The surface of FlhD that this antibody Fv covers is mostly helical and comes from two stretches of the chain. Together they present a patch of leucine, valine and alanine, with polar and charged side chains alongside. FlhD is a transcriptional regulator of flagellar genes, here from Burkholderia mallei.

Target sequence: MSATSEMLAEINEVNLSYLLLAQRLLREDKAMGMFRMGISEELADVLVNLTLAQTVKLAASNQMLCRFRFDDHALLSSLADKGRSSAVSHAHSAILMAGQPVESLR

Starting design: VH: QVELVQSGAEVKKPGESLKISCKGSGYISFLYSIGWVRQAPGKGLEWMGEILINHGVIEYSPSFQGQVTISADKSISTAYLQWSSLKASDTAMYYCARYDLLKLAFDYWGQGTLVTVSS VL: DIALTQPASVSGSPGQSITISCTGTSSDVEDYEYISWYQQHPGKAPKLMIYEVSKRPSGVSNRFSGSKSGNTASLTISGLQAEDEADYYCSSSSDSSNIVVFGGGTKLTVL

Computed backbone of the complex, before any changes:
């Protein structure tokens, strides 16, 4: 298996774990699951109703299904700087995640 | 090479509990679940359910929901089929088989575990 | 919710072609996109012969072929050999449900 094929297989496994976790969170507590995943009710209803075969087929995409919710480049650069306090960076990251728009199917 | 090795034959009495195992070797990827298939003596194949071992996702046939428990131990790549109280009608050969979730077919089968339940 | 009906037995002579049918109760054509066929010799585990209606796994003879028409799938064995004598099961799955169904099985006798 080529290095490219191995990386695609890793993407597929991350996608599957992401979808199964989303389904589990939504089944336990729909409102909290939507909040933690950053998704709309419409998308949540679709995800929770996928069969295992459909979930695996979706996970077999060659692209990451989850997206990076953190889009402040200046803050990310600050987090990456050597020698900085991790406590400040964690607090700032939590604030940014709380402000991110909810993902929807459309 | 994929290989499914099942636990040995069992002779039990009605009312006893039982847990049988199916250990996979070779690569078992995220595209595969382990299914359990029953075959009563002289009868056909019946799908009982399946488990995605590494994630613990379980699906049951409506005919077997509540009748058996499917579980796994991912650290040893092993799936289990379990009864809390056996009946004489549970006498059968039990196969585990690898289910390809994209092709929707069983491509590798274990050797089977014969379970005999008699007084 | 789908049931699959197979003839209880079929027979043929060496060298002939035979066909085993598998008819489902559903009129939904999507319920027949993932038909598979299994061969089982006495005392042995089943072996996958055909998947996705007509595809053969590696190592399965091209004497085995599959097809469908409407709600009926067919397994055809050409150039029948004594070793083909076994039980044959069809199975239906759908990616829109989590249910796998087997047909009742067909005993093939080679005369």
């Amino acid at each position: 298996m080529s290095a490219t094929s191995e990386m695609l297989a890793e993407i597929n496994e991350v996608n599957l774990s992401y979808l199964l976790l989303a389904q589990r969170l939504l089944r336990e507590d729909k409102a909290m699951g939507m909040f933690r995943m950053g998704i709309s009710e419409e998308l949540a209803d679709v995800l929770v109703n996928l069969t295992l075969a459909q979930t695996v087929k979706l996970a077999a995409s060659n692209q990451m299904l989850c997206r990076f919710r953190f889009d402040d480049h200046a803050l990310l650069s600050s987090l990456a700087d050597k020698g900085r306090s991790s406590a400040v960076s964690h607090a700032h990251s939590a604030i940014l995640m709380a402000g991110q728009p909810v993902e929807s199917l459309r | 090479q994929v290989e499914l090795v099942q636990s040995g034959a069992e002779v039990k009495k009605p009312g006893e509990s039982l847990k049988i195992s199916c250990k996979g070797s070779g690569y078992i990827s995220f595209l595969y679940s382990i299914g359990w298939v029953r075959q009563a003596p002289g009868k056909g194949l019946e799908w009982m359910g399946e488990i995605l071992i590494n994630h613990g996702v379980i699906e049951y046939s409506p005919s077997f929901q509540g009748q058996v428990t499917i579980s796994a131990d991912k650290s040893i790549s092993t799936a289990y089929l379990q009864w809390s109280s056996l009946k004489a009608s549970d006498t059968a050969m039990y196969y585990c088989a690898r289910y390809d979730l994209l092709k929707l077919a069983f491509d590798y089968w274990g050797q089977g575990t014969l379970v005999t339940v008699s007084s | 919710d789908i049931a699959l009906t197979q003839p209880a037995s079929v027979s043929g002579s060496p060298g002939q072609s035979i066909t085993i049918s598998c008819t489902g109760t559903s009129s939904d054509v999507e319920d027949y996109e993932y038909i598979s066929w299994y061969q089982q010799h006495p005392g042995k585990a089943p072996k996958l012969m055909i998947y996705e209606v007509s595809k053969r796994p590696s190592g399965v003879s091209n004497r085995f072929s599959g097809s469908k028409s409407g709600n009926t799938a067919s397994l055809t064995i050409s150039g029948l050999q004594a070793e083909d004598e076994a039980d044959y099961y069809c199975s239906s799955s759908s990616d829109s449900s989590n249910i796998v169904v087997f047909g009742g099985g067909t005993k093939l006798t080679v005369l």

Every structure and outcome below is a computer prediction, and none has been measured in a lab. Numbering is sequential along each chain. Binder residues carry a VH or VL label, and unlabelled residues belong to FlhD.

At the start, VH Phe30 in CDR-H1 rests on Asn12 and Leu16. In CDR-H2, VH His55 hydrogen bonds to Glu13, while VH Val57 spans Leu20 and Leu52. VH Leu101 and VH Leu102 in CDR-H3 meet at Val56. From CDR-L3, VL Asp95 pairs with Lys57, and VL Asn98 bonds to the Leu52 backbone. Each mutant is built on, and compared with, the best design so far, called the template.

## Mutant 1: VH 30 and 55

Swapping in VH F30T and VH H55Y is predicted to leave binding about the same. The first removes the ring lying on Asn12 and Leu16, and the second replaces the histidine bonded to Glu13. The modelled pose is too uncertain to show what the new side chains do, and the template stays.

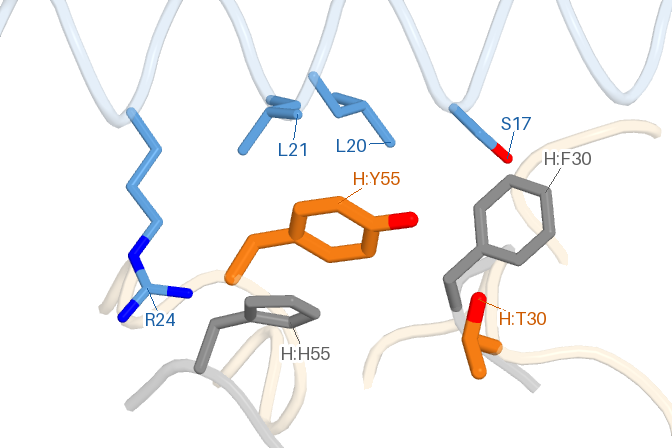
VH H55Y and F30T near FlhD Ser17, Leu20, Leu21 and Arg24, with the old binder laid onto the new pose, old side chains gray, new ones orange and target residues blue. Each close-up shows one of several predicted models, with close polar atoms joined by dashes; the description keeps to bonds found in a majority of the models.

## Mutant 2: VL 95 and 96

Together, VL D95E and VL S96F are predicted to strengthen binding. The longer acid keeps the salt bridge to Lys57 and the backbone hydrogen bonds to Thr51 and Gln54. VL Phe96 only grazes those last two residues, as the serine did. The contacts leave the gain unexplained, but both swaps enter the template.

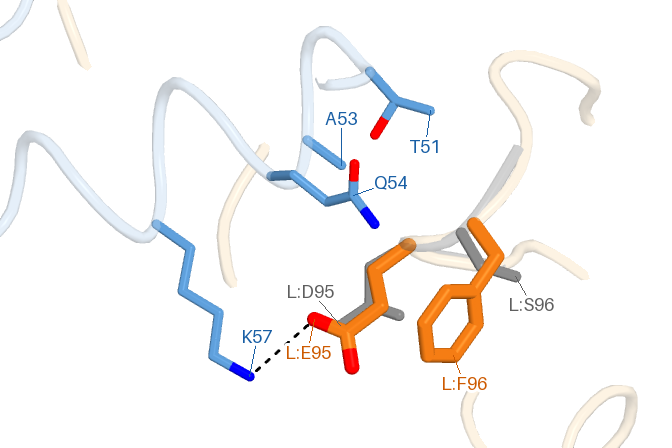
VL D95E and S96F beside FlhD Thr51, Ala53, Gln54 and Lys57.

## Mutant 3: VH 104 and VL 95

VH L104V with VL E95Y is predicted to weaken binding. In CDR-H3, the valine trades a faint touch on Ala53 for packing against Val56. The tyrosine keeps the backbone bonds and lies along Ala53, Gln54 and Lys57, but cannot form the salt bridge. The pose also shifts, and VH His55 loses its bond to Glu13. Either loss could contribute, and neither swap is kept.

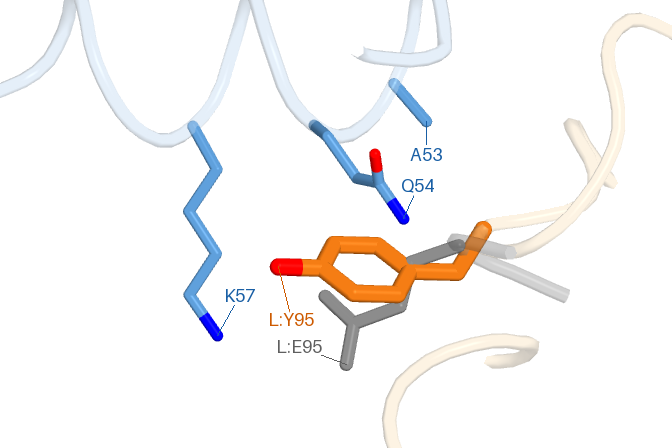
VL E95Y with FlhD Ala53, Gln54 and Lys57.

## Mutant 4: VH 55 and VL 95

Combining VH H55Y and VL E95D is predicted to weaken binding, so the template stands. Both swaps alter polar contacts, one with Glu13 and the other with Lys57. No reliable pose emerges, which leaves the cause open.

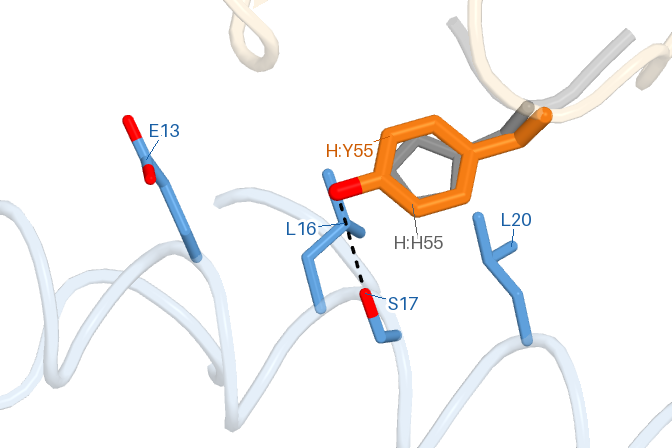
VH H55Y near FlhD Glu13, Leu16, Ser17 and Leu20.

## Mutant 5: VL 96 and 100

Predicted binding hardly changes with VL F96S and VL V100I, and neither is carried forward. VL position 96 still only brushes Thr51 and Gln54, while VL position 100 has no lasting contact before or after. Some contacts rearrange elsewhere, but the ring of VL Phe96 appears dispensable.

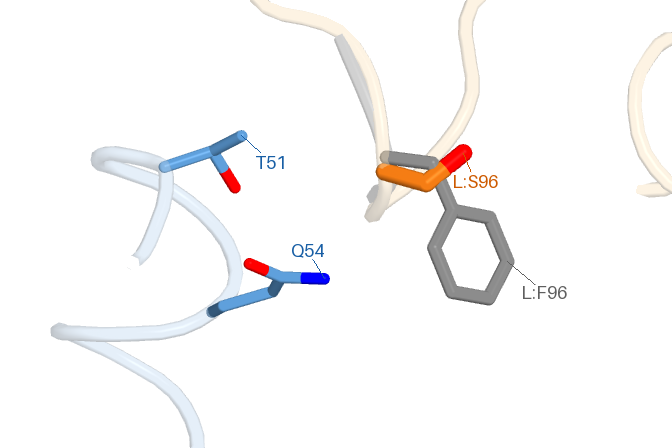
VL F96S next to FlhD Thr51 and Gln54.

## Mutant 6: VH 55 and VL 95

The pair VH H55L and VL E95Y is predicted to make little difference to binding. Leucine gives up the hydrogen bond to Glu13 and sits against Leu20 and Arg24, while tyrosine again exchanges the salt bridge for packing. The pose shifts, bringing VH Leu31 onto Glu13 and Leu16 but taking VH Val57 off Leu20 and Leu52. Gains and losses may cancel, and the template stays.

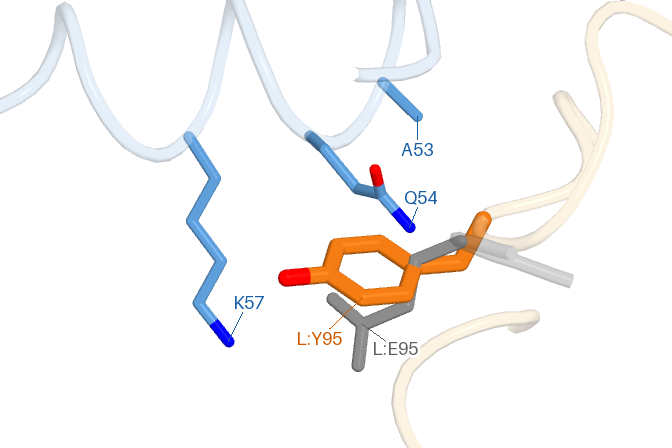
VL E95Y alongside FlhD Ala53, Gln54 and Lys57.

## Mutant 7: VH 54 and 102

With VH N54R and VH L102D, binding is predicted to hold level, and neither swap is adopted. The arginine forms a salt bridge to Glu13 from a previously idle CDR-H2 position. The aspartate abandons the leucine's packing on Val56, Lys57 and Ala60, and scarcely reaches the lysine. The new charge pair, along with wider packing by VH Phe30, may offset that loss.

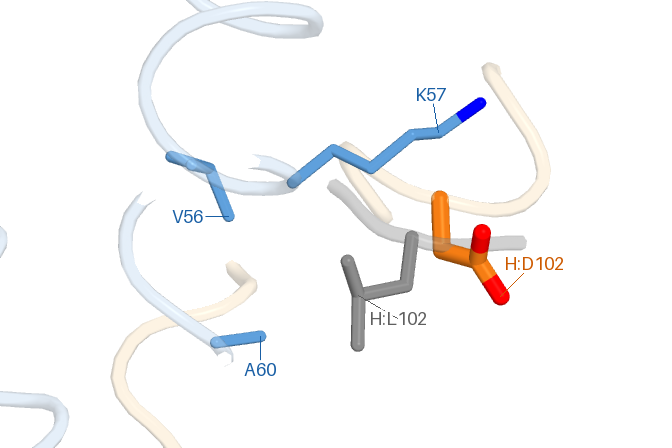
VH L102D with FlhD Val56, Lys57 and Ala60.

## Mutant 8: VH 102 and 104

VH L102R plus VH L104F is predicted to weaken binding sharply, and both are dropped. Arginine brings a positive charge to a position that faced Val56, Ala60 and the positive Lys57. Phenylalanine adds bulk where leucine just reached Ala53. Repulsion and crowding are both plausible, though there is no dependable pose to check them against.

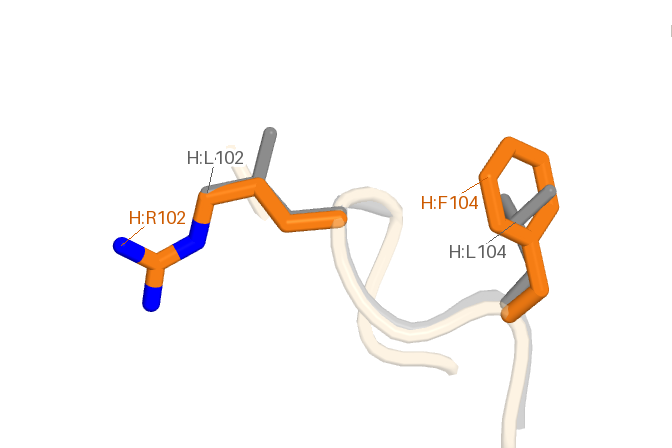
VH L102R and L104F, with the old binder laid onto the new pose.

## Mutant 9: VH 30 and VL 98

Introducing VH F30L and VL N98F is predicted to weaken binding. In the template, which is retained, VH Phe30 leans on Asn12 and VL Asn98 bonds to the Leu52 backbone. A phenylalanine side chain cannot make that bond, but the mutant's placement is uncertain and either swap could be responsible.

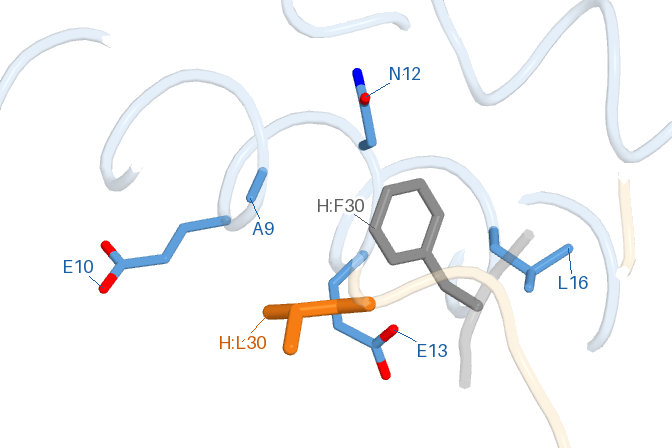
VH F30L near FlhD Ala9, Asn12, Glu13 and Leu16.

## Mutant 10: VH 50 and VL 95

No clear change in binding is predicted for VH E50S with VL E95M. The serine loses only a marginal CDR-H2 contact with Leu52. Methionine preserves the backbone bonds and replaces the salt bridge with packing on Ala53, Gln54 and Lys57, suggesting that a charge is not essential here. The template is unchanged.

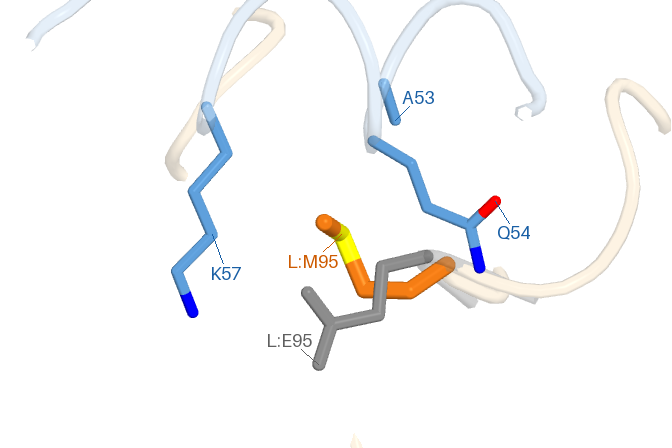
VL E95M beside FlhD Ala53, Gln54 and Lys57.

## Mutant 11: VH 104 and VL 98

The swaps VH L104F and VL N98Y are predicted to weaken binding greatly, and are set aside. Both put large rings at positions that faced the short stretch from Thr51 to Ala53, and one removes the amide bonded to the Leu52 backbone. The complex cannot be modelled with confidence, but limited room here would also fit mutants 8 and 9.

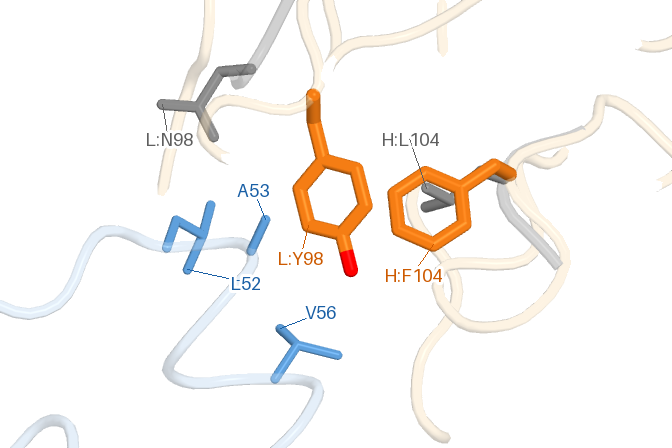
VL N98Y and VH L104F near FlhD Leu52, Ala53 and Val56, with the old binder laid onto the new pose.

## Mutant 12: VH 55 and VL 98

Pairing VH H55Y with VL N98D is predicted to leave binding much as it was. Tyrosine hydrogen bonds to Ser17 in place of Glu13 and adds contact with Leu16. Aspartate bonds to the backbone of Ala53 as well as Leu52. Meanwhile VH Leu102 slips off Lys57, and with no net gain the template stays.

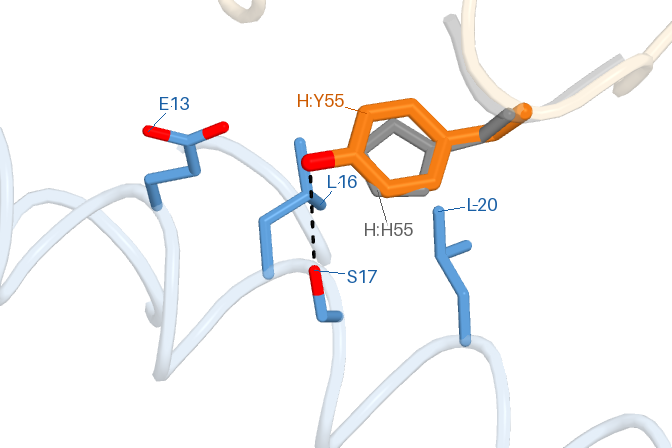
VH H55Y with FlhD Glu13, Leu16, Ser17 and Leu20.

## Mutant 13: VL 95 and 97

Binding is predicted to stay about even after VL E95D and VL S97T, so neither is kept. The shorter acid retains the salt bridge and backbone bonds, and threonine skims Thr51 just as serine did. Either acid seems able to serve Lys57.

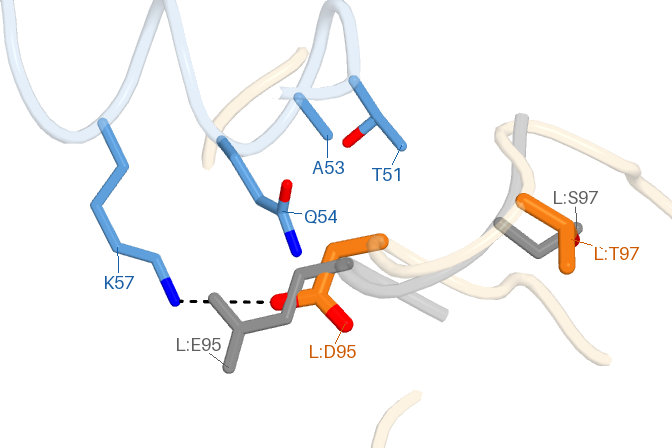
VL E95D and S97T near FlhD Thr51, Ala53, Gln54 and Lys57.

## Mutant 14: VH 55 and VL 96

VH H55Y together with VL F96S is predicted to weaken binding slightly. The tyrosine covers Leu16, Ser17 and Leu20, but this time makes no hydrogen bond to replace the one with Glu13. VL position 96 remains peripheral. The missing bond may explain the small decline, although the swaps cannot be separated. The template holds.

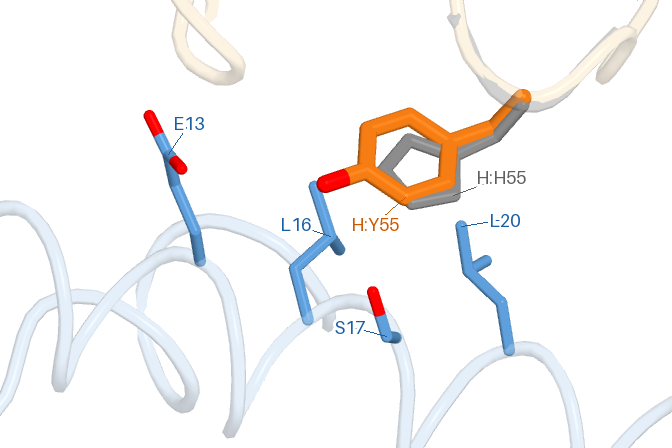
VH H55Y beside FlhD Glu13, Leu16, Ser17 and Leu20.

## Mutant 15: VH 30 and VL 98

Two serine swaps, VH F30S and VL N98S, are predicted to have little effect on binding, and neither is retained. VH Ser30 hydrogen bonds to Glu13, while VH Leu31 settles onto Asn12 and Leu16, perhaps standing in for the lost ring. VL Ser98 no longer bonds to the Leu52 backbone, so that bond seems expendable in this setting.

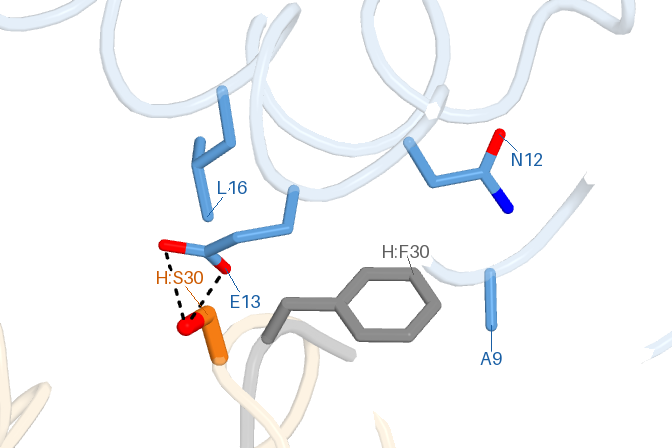
VH F30S with FlhD Ala9, Asn12, Glu13 and Leu16.

## Mutant 16: VH 28 and VL 98

VH I28R combined with VL N98D is predicted to strengthen binding, and this mutant becomes the template. Where isoleucine had no stable contact, arginine reaches from CDR-H1 to form a salt bridge with Glu13, although VH His55 loses its own bond there. The aspartate again engages the backbone of Leu52 and Ala53. Backbone amides at the start of a helix often suit a carboxylate, but that swap brought no net gain in mutant 12, so the credit stays with the pair.

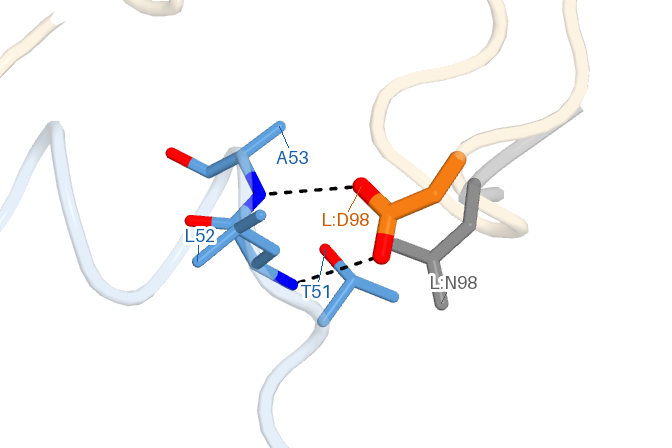
VL N98D next to FlhD Thr51, Leu52 and Ala53.

## Mutant 17: VH 102 and 104

Making VH L102F and VH L104R is predicted to weaken binding, and the template stays. Phenylalanine extends the leucine's contacts with Val56 and Ala60 to Asn12, Leu16 and Ala59. However, arginine gives up the packing on Ala53, VH Phe30 leaves Ala9 and Asn12, and VH Val57 leaves Leu20. The larger ring may compete with its neighbours, or the charge may sit poorly beside Ala53.

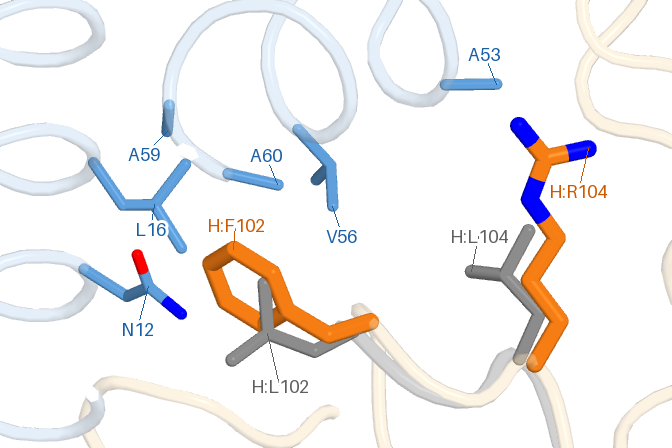
VH L102F and L104R among FlhD Asn12, Leu16, Ala53, Val56, Ala59 and Ala60.

## Mutant 18: VH 31 and VL 97

VH L31P with VL S97T is predicted to strengthen binding greatly, and both swaps are kept. Neither position makes more than glancing contact, before or after. Next to the proline, however, VH Phe30 leaves Ala9 and gains Leu16, Val56 and Ala59, while VH Arg28 loses its salt bridge. Proline restricts the backbone and may hold CDR-H1 so that the ring fits the nonpolar patch. That remains an inference, since the proline is never tried alone and similar ring contacts appear in mutant 7 without a gain.

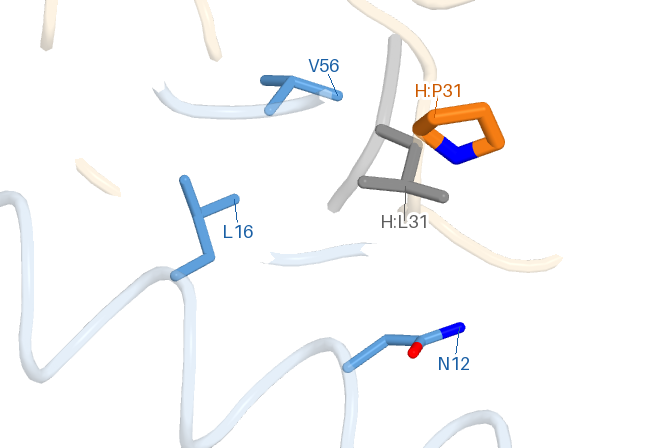
VH L31P near FlhD Asn12, Leu16 and Val56.

## What FlhD wants from a binder

Mutant 18 is the best of the series and is predicted to bind far more strongly than the start, with a confidently modelled interface. It carries VH I28R and L31P, plus VL D95E, S96F, S97T and N98D.

Final design: VH: QVELVQSGAEVKKPGESLKISCKGSGYRSFPYSIGWVRQAPGKGLEWMGEILINHGVIEYSPSFQGQVTISADKSISTAYLQWSSLKASDTAMYYCARYDLLKLAFDYWGQGTLVTVSS VL: DIALTQPASVSGSPGQSITISCTGTSSDVEDYEYISWYQQHPGKAPKLMIYEVSKRPSGVSNRFSGSKSGNTASLTISGLQAEDEADYYCSSSSEFTDIVVFGGGTKLTVL

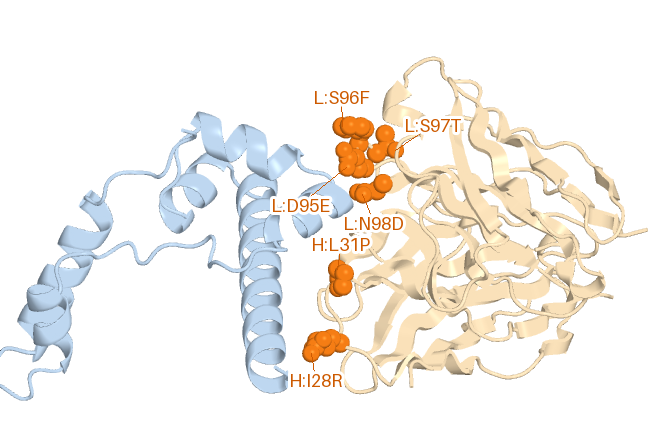
The whole final complex, with FlhD pale blue, the binder pale orange and side chains that differ from the start as orange spheres.

The predictions favor nonpolar cover across both stretches of FlhD. In the best design, the ring of VH Phe30, followed by a proline, links Asn12 and Leu16 to Val56, Ala59 and Ala60. Medium-sized aliphatic side chains complete the cover: VH Val57 on Leu20 and Leu52, VH Leu101 on Leu52 and Val56, and VH Leu102 on Val56, Lys57 and Ala60.

Around that patch, they favor polar partners. VH Ser29 and VH His55 hydrogen bond to Glu13, while VH Arg28 ends up against Ala9. A compact acid at VL 98 meets the backbone of Leu52 and Ala53. VL Glu95 supplies a backbone bond to Thr51 and a salt bridge to Lys57, though aspartate and uncharged side chains are tolerated there in some pairings.

The predictions argue against aromatic rings at VL 98, and against phenylalanine or arginine at VH 102 and VH 104. Tyrosine at VH 55 never features in a gain either. Since every swap comes with a partner, these preferences are firmer for the combinations than for any single residue.